Student: The target is a DUF4160 domain-containing protein from Lachnospiraceae: MPVPQFNCFFGLRIFYWSKEGRPLEPIHFHVAKRPREHSTKVWILEDRSLKVEYISDDIDKKTLSRVLVMMEQYVNEYISEWEDFFGERATYIKDH

The starting design is a 92-residue minibinder: DLESIIRARISSLPKDSSDHFAFVELLSYIREIKEEGRASREDKELLKETAESIFNFFVRRRRRRGRSEETKEEIRAARIVLKLVLSFIESL

Predicted complex (target, then binder):
């Protein structure tokens, strides 16, 4: 099954899996040079900040840091993409 | 020089736009790539992909505002920035 790839910053793909379990997980995106299982996972919080759930061992952390800054600039576009695809309002993790 | 021209054009984009910040971040990254001596064909392609992503977000955000002459002018200005950035990357 092809995974939706939303965009690319600095050589890293920012994407989400088109098949999510039910209930739908809180909004998150993965970051990887090549999309795969256990790619770096990033939550979008209700206050529009980002929280990294885990970082895969094959990603350059300096490049990831730059990507996160860019994602923060476009957070509303990522939320819109998620909601448009899944057809429901995003939910957010309650952890801060 | 070309970088100075690009920075001036970025400053002319809508001032409350996060895209202004995003293009500046890209120029910072290009400078790092150049200083590290990483101007390979692959590096240039990755930089171009990033520039295109920023432009695409710019367009997407403006199109949500509707189709006005002001929106078309903003997109045209950003496209000039994109073209200059792509030329800058190619010249590395």
């Amino acid at each position: 099954m092809p995974v939706p790839q939303f965009n690319c910053f600095f050589g890293l793909r920012i994407f989400y899996w088109s098949k999510e379990g039910r209930p739908l997980e809180p909004i998150h995106f993965h970051v990887a040079k090549r999309p795969r299982e256990h790619s770096t996972k990033v939550w979008i919080l209700e206050d529009r900040s980002l929280k990294v759930e885990y970082i895969s061992d094959d990603i350059d952390k300096k490049t990831l840091s730059r990507v996160l800054v860019m994602m923060e600039q476009y957070v509303n576009e990522y939320i819109s993409e998620w909601e448009d695809f899944f057809g429901e309002r995003a939910t957010y993790i309650k952890d801060h | 020089d070309l970088e100075s021209i690009i920075r001036a054009r970025i400053s002319s984009l809508p001032k409350d736009s996060s895209d202004h910040f995003a293009f500046v971040e890209l120029l910072s990254y290009i400078r790092e790539i150049k200083e590290e001596g990483r101007a390979s064909r692959e590096d240039k392609e990755l930089l171009k992909e990033t520039a295109e992503s920023i432009f695409n977000f710019f367009v997407r955000r403006r199109r949500r505002r509707g189709r006005s002459e002001e929106t078309k002018e903003e997109i045209r200005a950003a496209r000039i920035v994109l073209k200059l950035v792509l030329s800058f990357i190619e010249s590395l």

Where do they meet?

Tutor: The target offers a nonpolar patch, with F9 on a strand, F6 and F10 in loops, and M70 and Y74 on a helical stretch. Charged R66, E77 and E81 flank it. The binder covers this site with helices 2 and 3. All structures and outcomes here are computed, and none is measured.

Student: Round 1 is F88G. Is it predicted to improve binding, or is it a liability?

Tutor: It improves predicted binding and becomes the incumbent, the design to beat. Binder position 88, in helix 4, has no lasting target contact before or after. Elsewhere, binder E25 picks up target F10 and M70, while binder F21 loses target V69. The helices may settle differently, but no direct contact explains the gain.

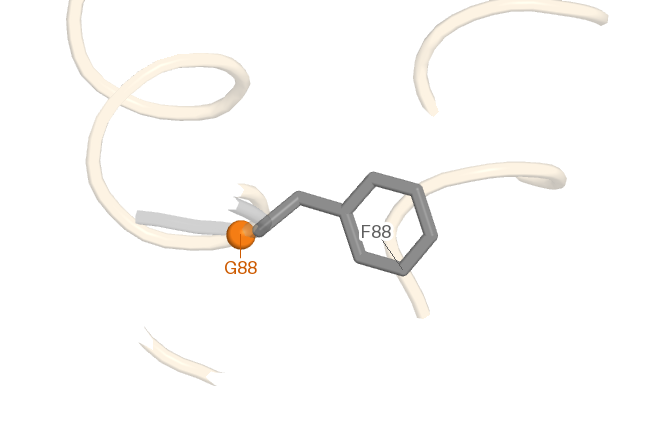
F88G, with the old side chain gray and the new one orange; target residues would be blue, but none is near enough to draw. Each close-up shows one of several predicted models, with close polar atoms joined by dashes; the text follows the consensus of the predictions, so the two can differ.

Student: For round 2, determine whether predicted binding rises after E25M+L26A.

Tutor: No, it falls sharply. In binder helix 2, E25 lies against target F10, V69 and M70 and forms a salt bridge with target R66. Methionine still touches R66 and M70 but has no charge to offer, and binder S28 also loses its hydrogen bond to R66. Lost polar pairing is a plausible cause, though L26A also removes a light touch on target F10.

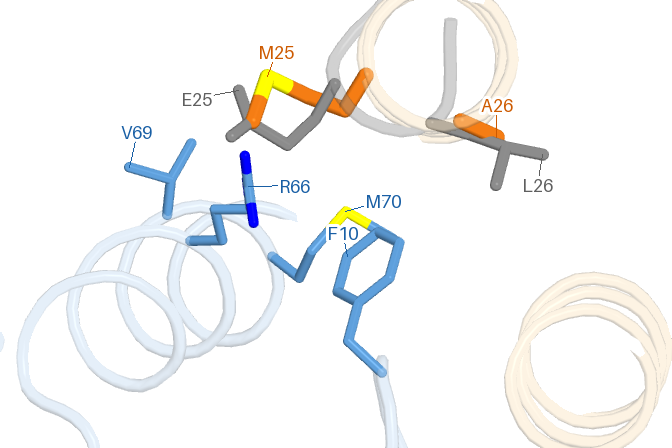
E25M+L26A beside target F10, R66, V69 and M70.

Student: Where does round 3, R60M, stand against the incumbent in predicted binding?

Tutor: Level with it. In binder helix 3, R60 touches target F6 and pairs with target E81. Methionine keeps F6 and trades the salt bridge for contact with target E77, so that charge pair seems dispensable. R60 stays.

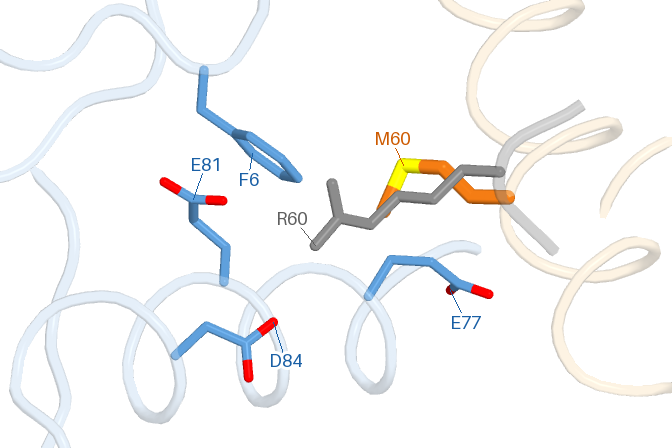
R60M near target F6, E77, E81 and D84.

Student: Compare round 4, S28G+S53Y+F57Y, with the incumbent. Which is predicted to bind more tightly?

Tutor: Neither; they look equivalent, so nothing carries forward. Glycine at binder 28 gives up the hydrogen bond to target R66. Tyrosine at 53 lies along target N7, C8 and F9 but loses serine's bond to the C8 backbone. Tyrosine at 57 adds a hydrogen bond to target N7 and loses target Y78. Gains and losses may cancel.

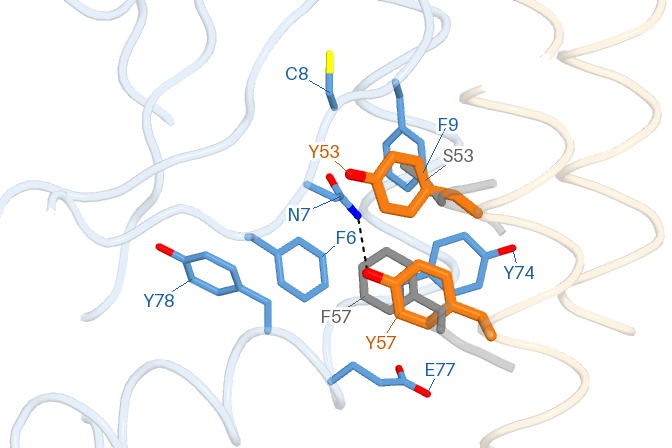
S53Y and F57Y among target F6, N7, C8, F9, Y74, E77 and Y78.

Student: Does round 5, E25W+Y29E+L46F, help predicted binding or hurt it?

Tutor: It hurts badly. Binder W25 keeps glutamate's neighbors but not its salt bridge to target R66, and binder S28 again loses its bond there. Binder E29 forms a new bridge to R66, and F46 meets target F10 and G11 as leucine does. Moving the charge may be a poor substitute, or the added bulk may fit badly; the round cannot separate these.

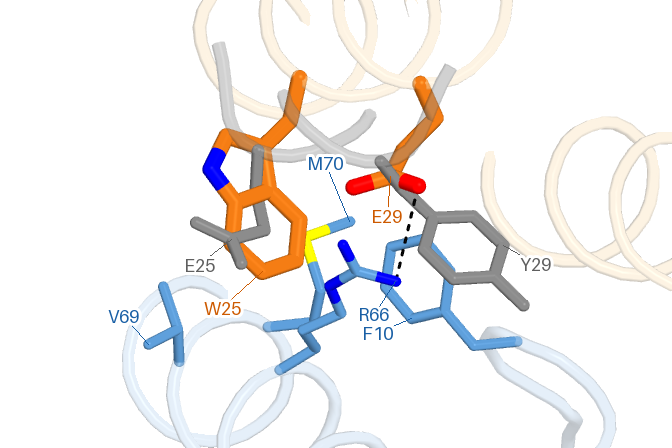
E25W and Y29E beside target F10, R66, V69 and M70.

Student: Does predicted binding rise in round 6, with S18M+E49Y+R60K?

Tutor: No, it falls a long way. Methionine at binder 18 reaches target E77 but loses serine's hydrogen bond to the target Q73 backbone. Binder Y49 only grazes target C8, which glutamate rests against. Binder K60 keeps the bridge to target E81 but leaves target F6, as does binder F57. No one mutation can be blamed.

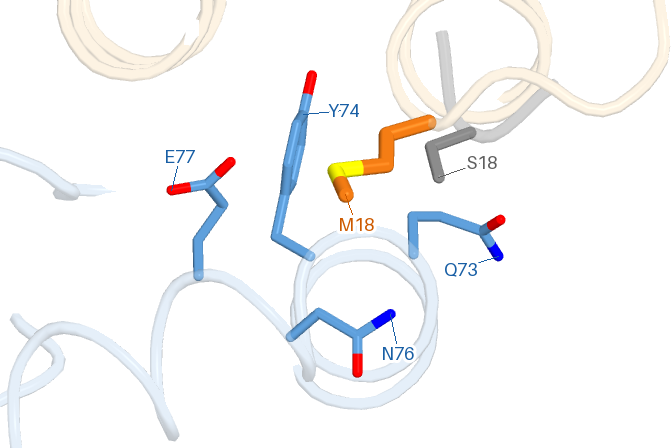
S18M near target Q73, Y74, N76 and E77.

Student: Where do the predictions place round 7, S18P+I54M?

Tutor: Ahead of the incumbent, so both mutations carry forward. Binder P18 touches target Q73 without serine's hydrogen bond, which suggests that losing this bond alone does not explain round 6. Binder M54 meets target M70, as isoleucine does, and binder R61 gains packing against target E77. Proline may steady the start of helix 2, or flexible methionine may fit better, but neither is tested alone.

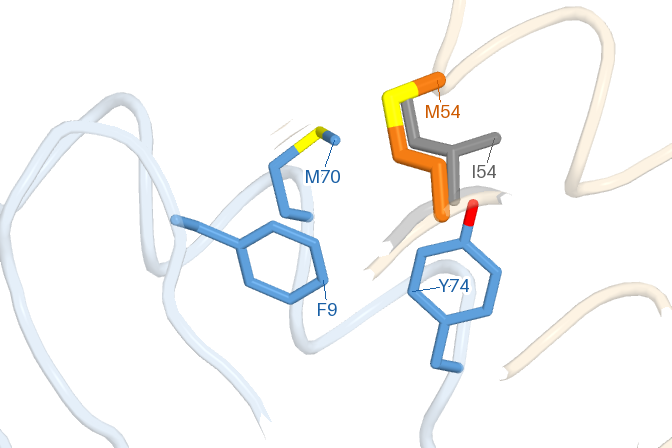
I54M facing target F9, M70 and Y74.

Student: Round 8 is A22W. Which is predicted to bind more tightly, the variant or the incumbent?

Tutor: The incumbent, by a wide margin. Binder A22 sits against target M70 and Y74. Tryptophan touches both too, but binder M54 loses M70, and binder E25 loses packing against target R66 and V69. The large ring probably wedges the surfaces apart where a methyl group lets them close.

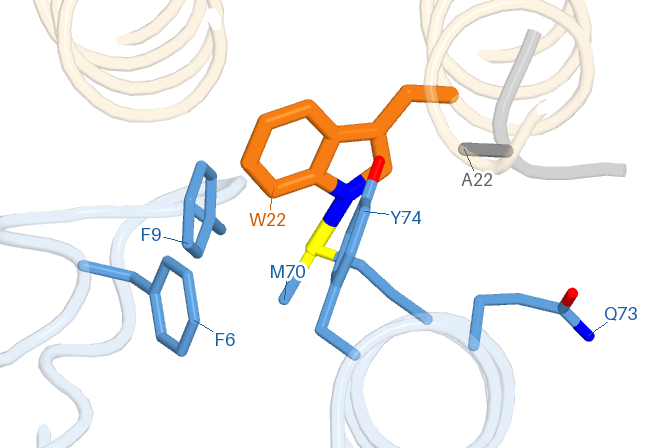
A22W among target F6, F9, M70, Q73 and Y74.

Student: Is round 9, A22R+F57R, a predicted improvement or a liability?

Tutor: A severe liability. The variant cannot be placed reliably on the target, so there are no new contacts to read. In the incumbent, binder A22 faces target M70 and Y74, and binder F57 nestles among target F6, F9, Y74 and Y78. Long, charged side chains are probably costly in such nonpolar surroundings.

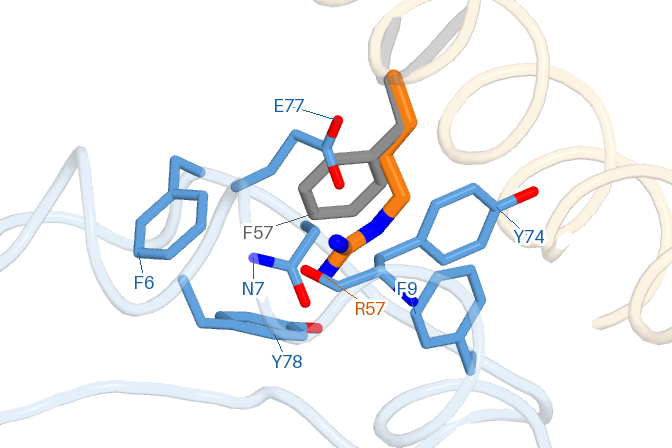
F57R, laid onto the earlier design's pose, with target F6, N7, F9, Y74, E77 and Y78.

Student: For round 10, determine whether predicted binding rises after F21K+M54L+R60Q.

Tutor: No, it falls. Binder K21 touches target Q73, as phenylalanine does. Binder L54 adds target F9 and Y74 to M70, and Q60 rests on target E77 while binder R61 loses its packing there. The contacts give no clear cause, and touching more residues at 54 does not guarantee a better design.

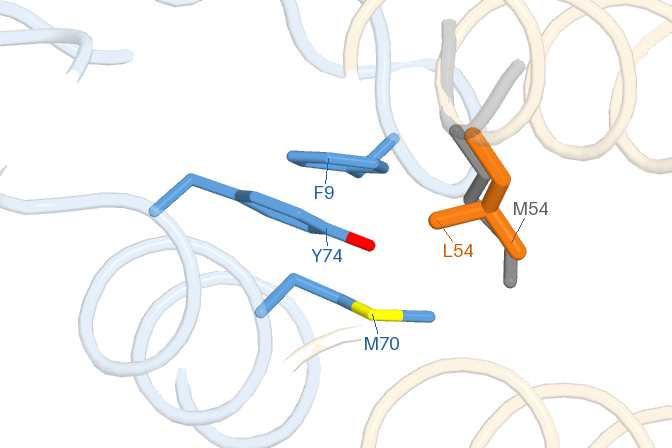
M54L facing target F9, M70 and Y74.

Student: Where does round 11, E32R, stand in predicted binding?

Tutor: Level with the incumbent, which stays. Binder E32 forms salt bridges with target K62 and R66, and arginine puts a positive charge beside both. That should repel, yet no penalty shows. Perhaps water screens these charges at the end of the interface.

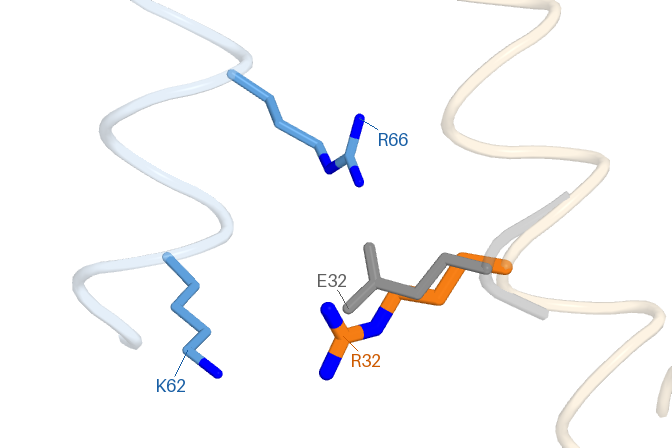
E32R beside target K62 and R66.

Student: Compare round 12, R64S, with the incumbent for predicted tightness.

Tutor: They look equivalent, and R64 is kept. This binder arginine, late in helix 3, only brushes target S80 and D84, and serine makes no lasting contact. There seems to be little to lose.

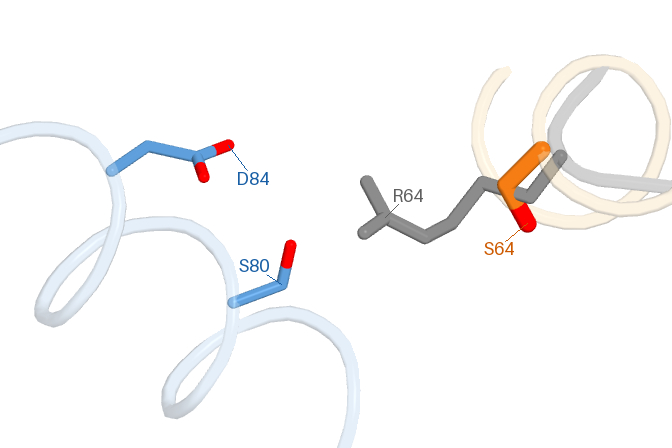
R64S near target S80 and D84.

Student: Does round 13, E25L+L26A+R60K, improve predicted binding, or is it a liability?

Tutor: It's a major liability. Binder L25 keeps target V69 and M70 but loses F10 and R66, salt bridge included, and binder S28's bond to R66 goes too. Binder A26 still grazes target F10, while K60 meets target E77 and E81. Each replacement of E25 has now fared badly, suggesting its charge matters, though other mutations always accompany it.

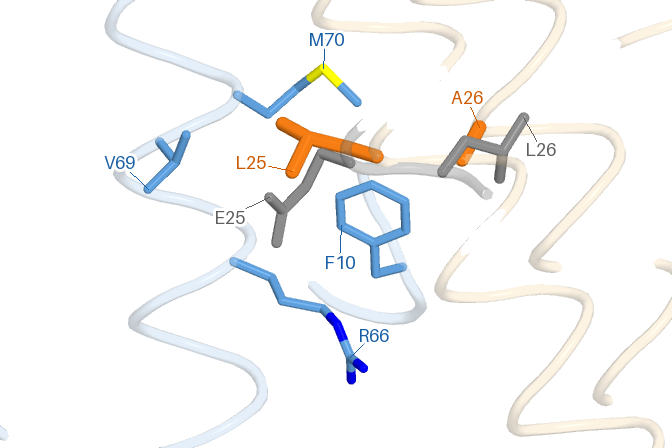
E25L and L26A beside target F10, R66, V69 and M70.

Student: Does predicted binding rise in round 14, with E32D+E49Y+M54F?

Tutor: No, it drops steeply. Binder D32 keeps its salt bridges. Binder Y49 trades glutamate's bridge to target R13 for a hydrogen bond to the target F6 backbone. Binder F54 reaches target F9 and F10 as well as M70, while binder E25 loses packing against target R66 and V69. Crowding by the ring is possible, but E49Y, shared with round 6, is also a suspect.

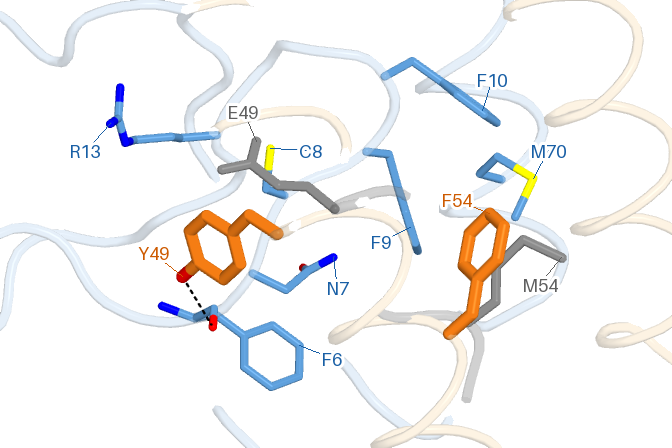
E49Y and M54F among target F6, N7, C8, F9, F10, R13 and M70.

Student: Where do the predictions put round 15, A22N+L26A+E49L?

Tutor: Far behind the incumbent, with no trustworthy binding arrangement. Asparagine at binder 22 would put a larger, polar group against target M70 and Y74, and leucine at 49 cannot pair with target R13. L26A shortens a side chain near target F10 and may also loosen the binder's own fold. Any of these could contribute.

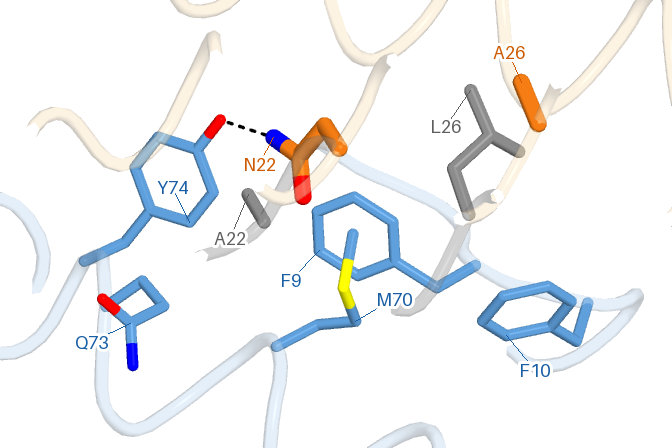
A22N and L26A near target F9, F10, M70, Q73 and Y74.

Student: Round 16 is L46E+F57L+T71G. Is it or the incumbent predicted to bind more tightly?

Tutor: The variant, which takes over with all three mutations. Binder E46 meets target F10 and G11, as leucine does. Binder L57 keeps target F9, Y74 and E77 but releases F6, N7 and Y78. Binder position 71, in helix 4, has no lasting target contact either way. A smaller nonpolar residue at 57 may seat more easily, but the credit belongs to the set.

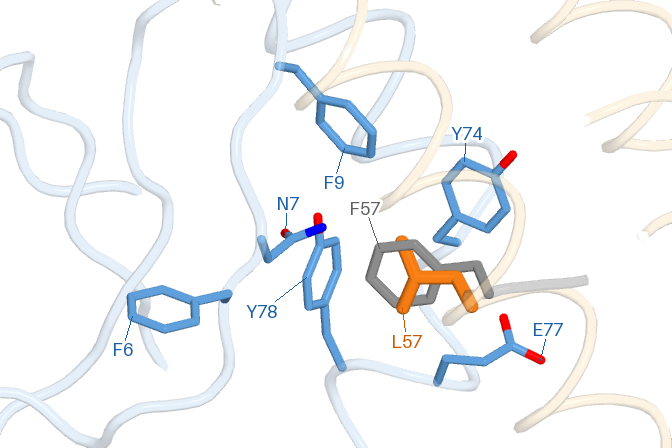
F57L among target F6, N7, F9, Y74, E77 and Y78.

Student: Is round 17, P18Q+E32Y, predicted to help or hurt?

Tutor: Neither; it's neutral and is not adopted. Binder Q18 touches target Q73, like proline. Binder Y32 gives up the salt bridges to target K62 and R66 and merely skims R66. As in round 11, those bridges appear optional.

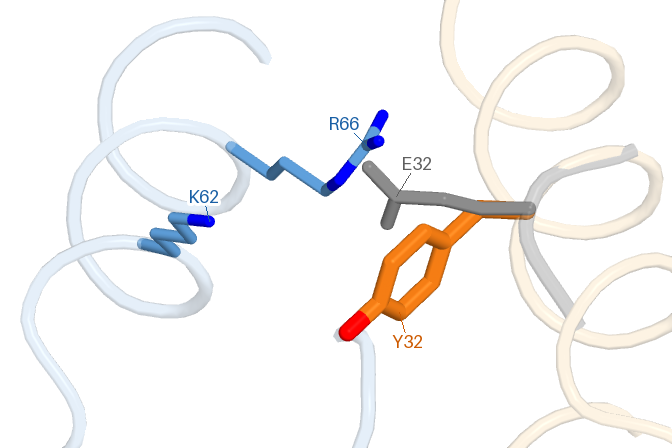
E32Y beside target K62 and R66.

Student: For round 18, determine whether predicted binding rises after T50F.

Tutor: No, it stays flat, so T50 remains. This binder threonine lies against target F9 and F10 and hydrogen-bonds to the F10 backbone. Phenylalanine loses that bond but reaches target M70, while binder A22 loses M70. It looks like an even exchange.

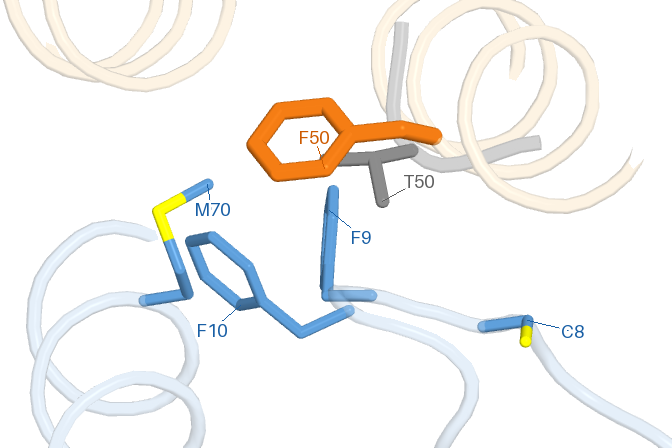
T50F among target C8, F9, F10 and M70.

Student: Which design is best overall?

Tutor: The one from round 16, carrying S18P+L46E+I54M+F57L+T71G+F88G. It is predicted to bind far better than the start, with a confidently modelled interface.

Its sequence is: DLESIIRARISSLPKDSPDHFAFVELLSYIREIKEEGRASREDKEELKETAESMFNLFVRRRRRRGRSEEGKEEIRAARIVLKLVLSGIESL

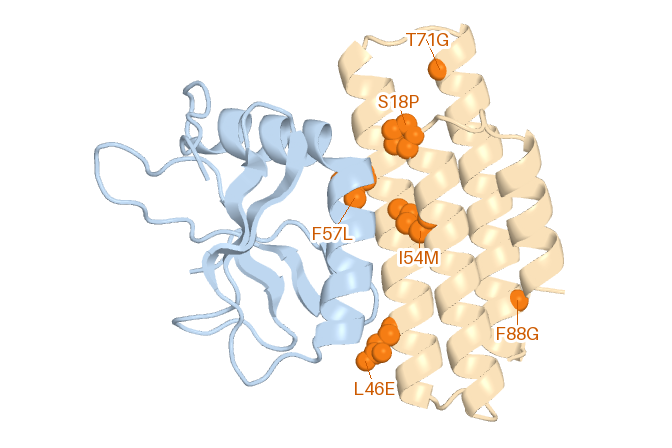
The final complex, with the target pale blue, the binder pale orange and side chains that differ from the start as orange spheres.

Student: What does this target want from a binder?

Tutor: The predictions favor closely fitted nonpolar cover over target F9, F10, M70 and Y74. That means small alanine at binder 22, methionine at 54 and an uncharged, hydrophobic residue such as leucine at 57, with Y29 against target F10. They also favor glutamate at binder 25, pairing with target R66. In the best design, binder T50 and S53 hydrogen-bond to the target backbone and R61 pairs with target E77, although replacements at 50 and 53 can come out level. Binder 32, 60 and 64 appear tolerant.

The predictions argue against bulk at binder 22 and, less directly, against polar groups there, arginine at 57 or an uncharged residue at 25. Replacing binder L26 or E49 also accompanies large predicted losses, though neither is tested alone. Extra contacts count for little unless the neighboring side chains still fit.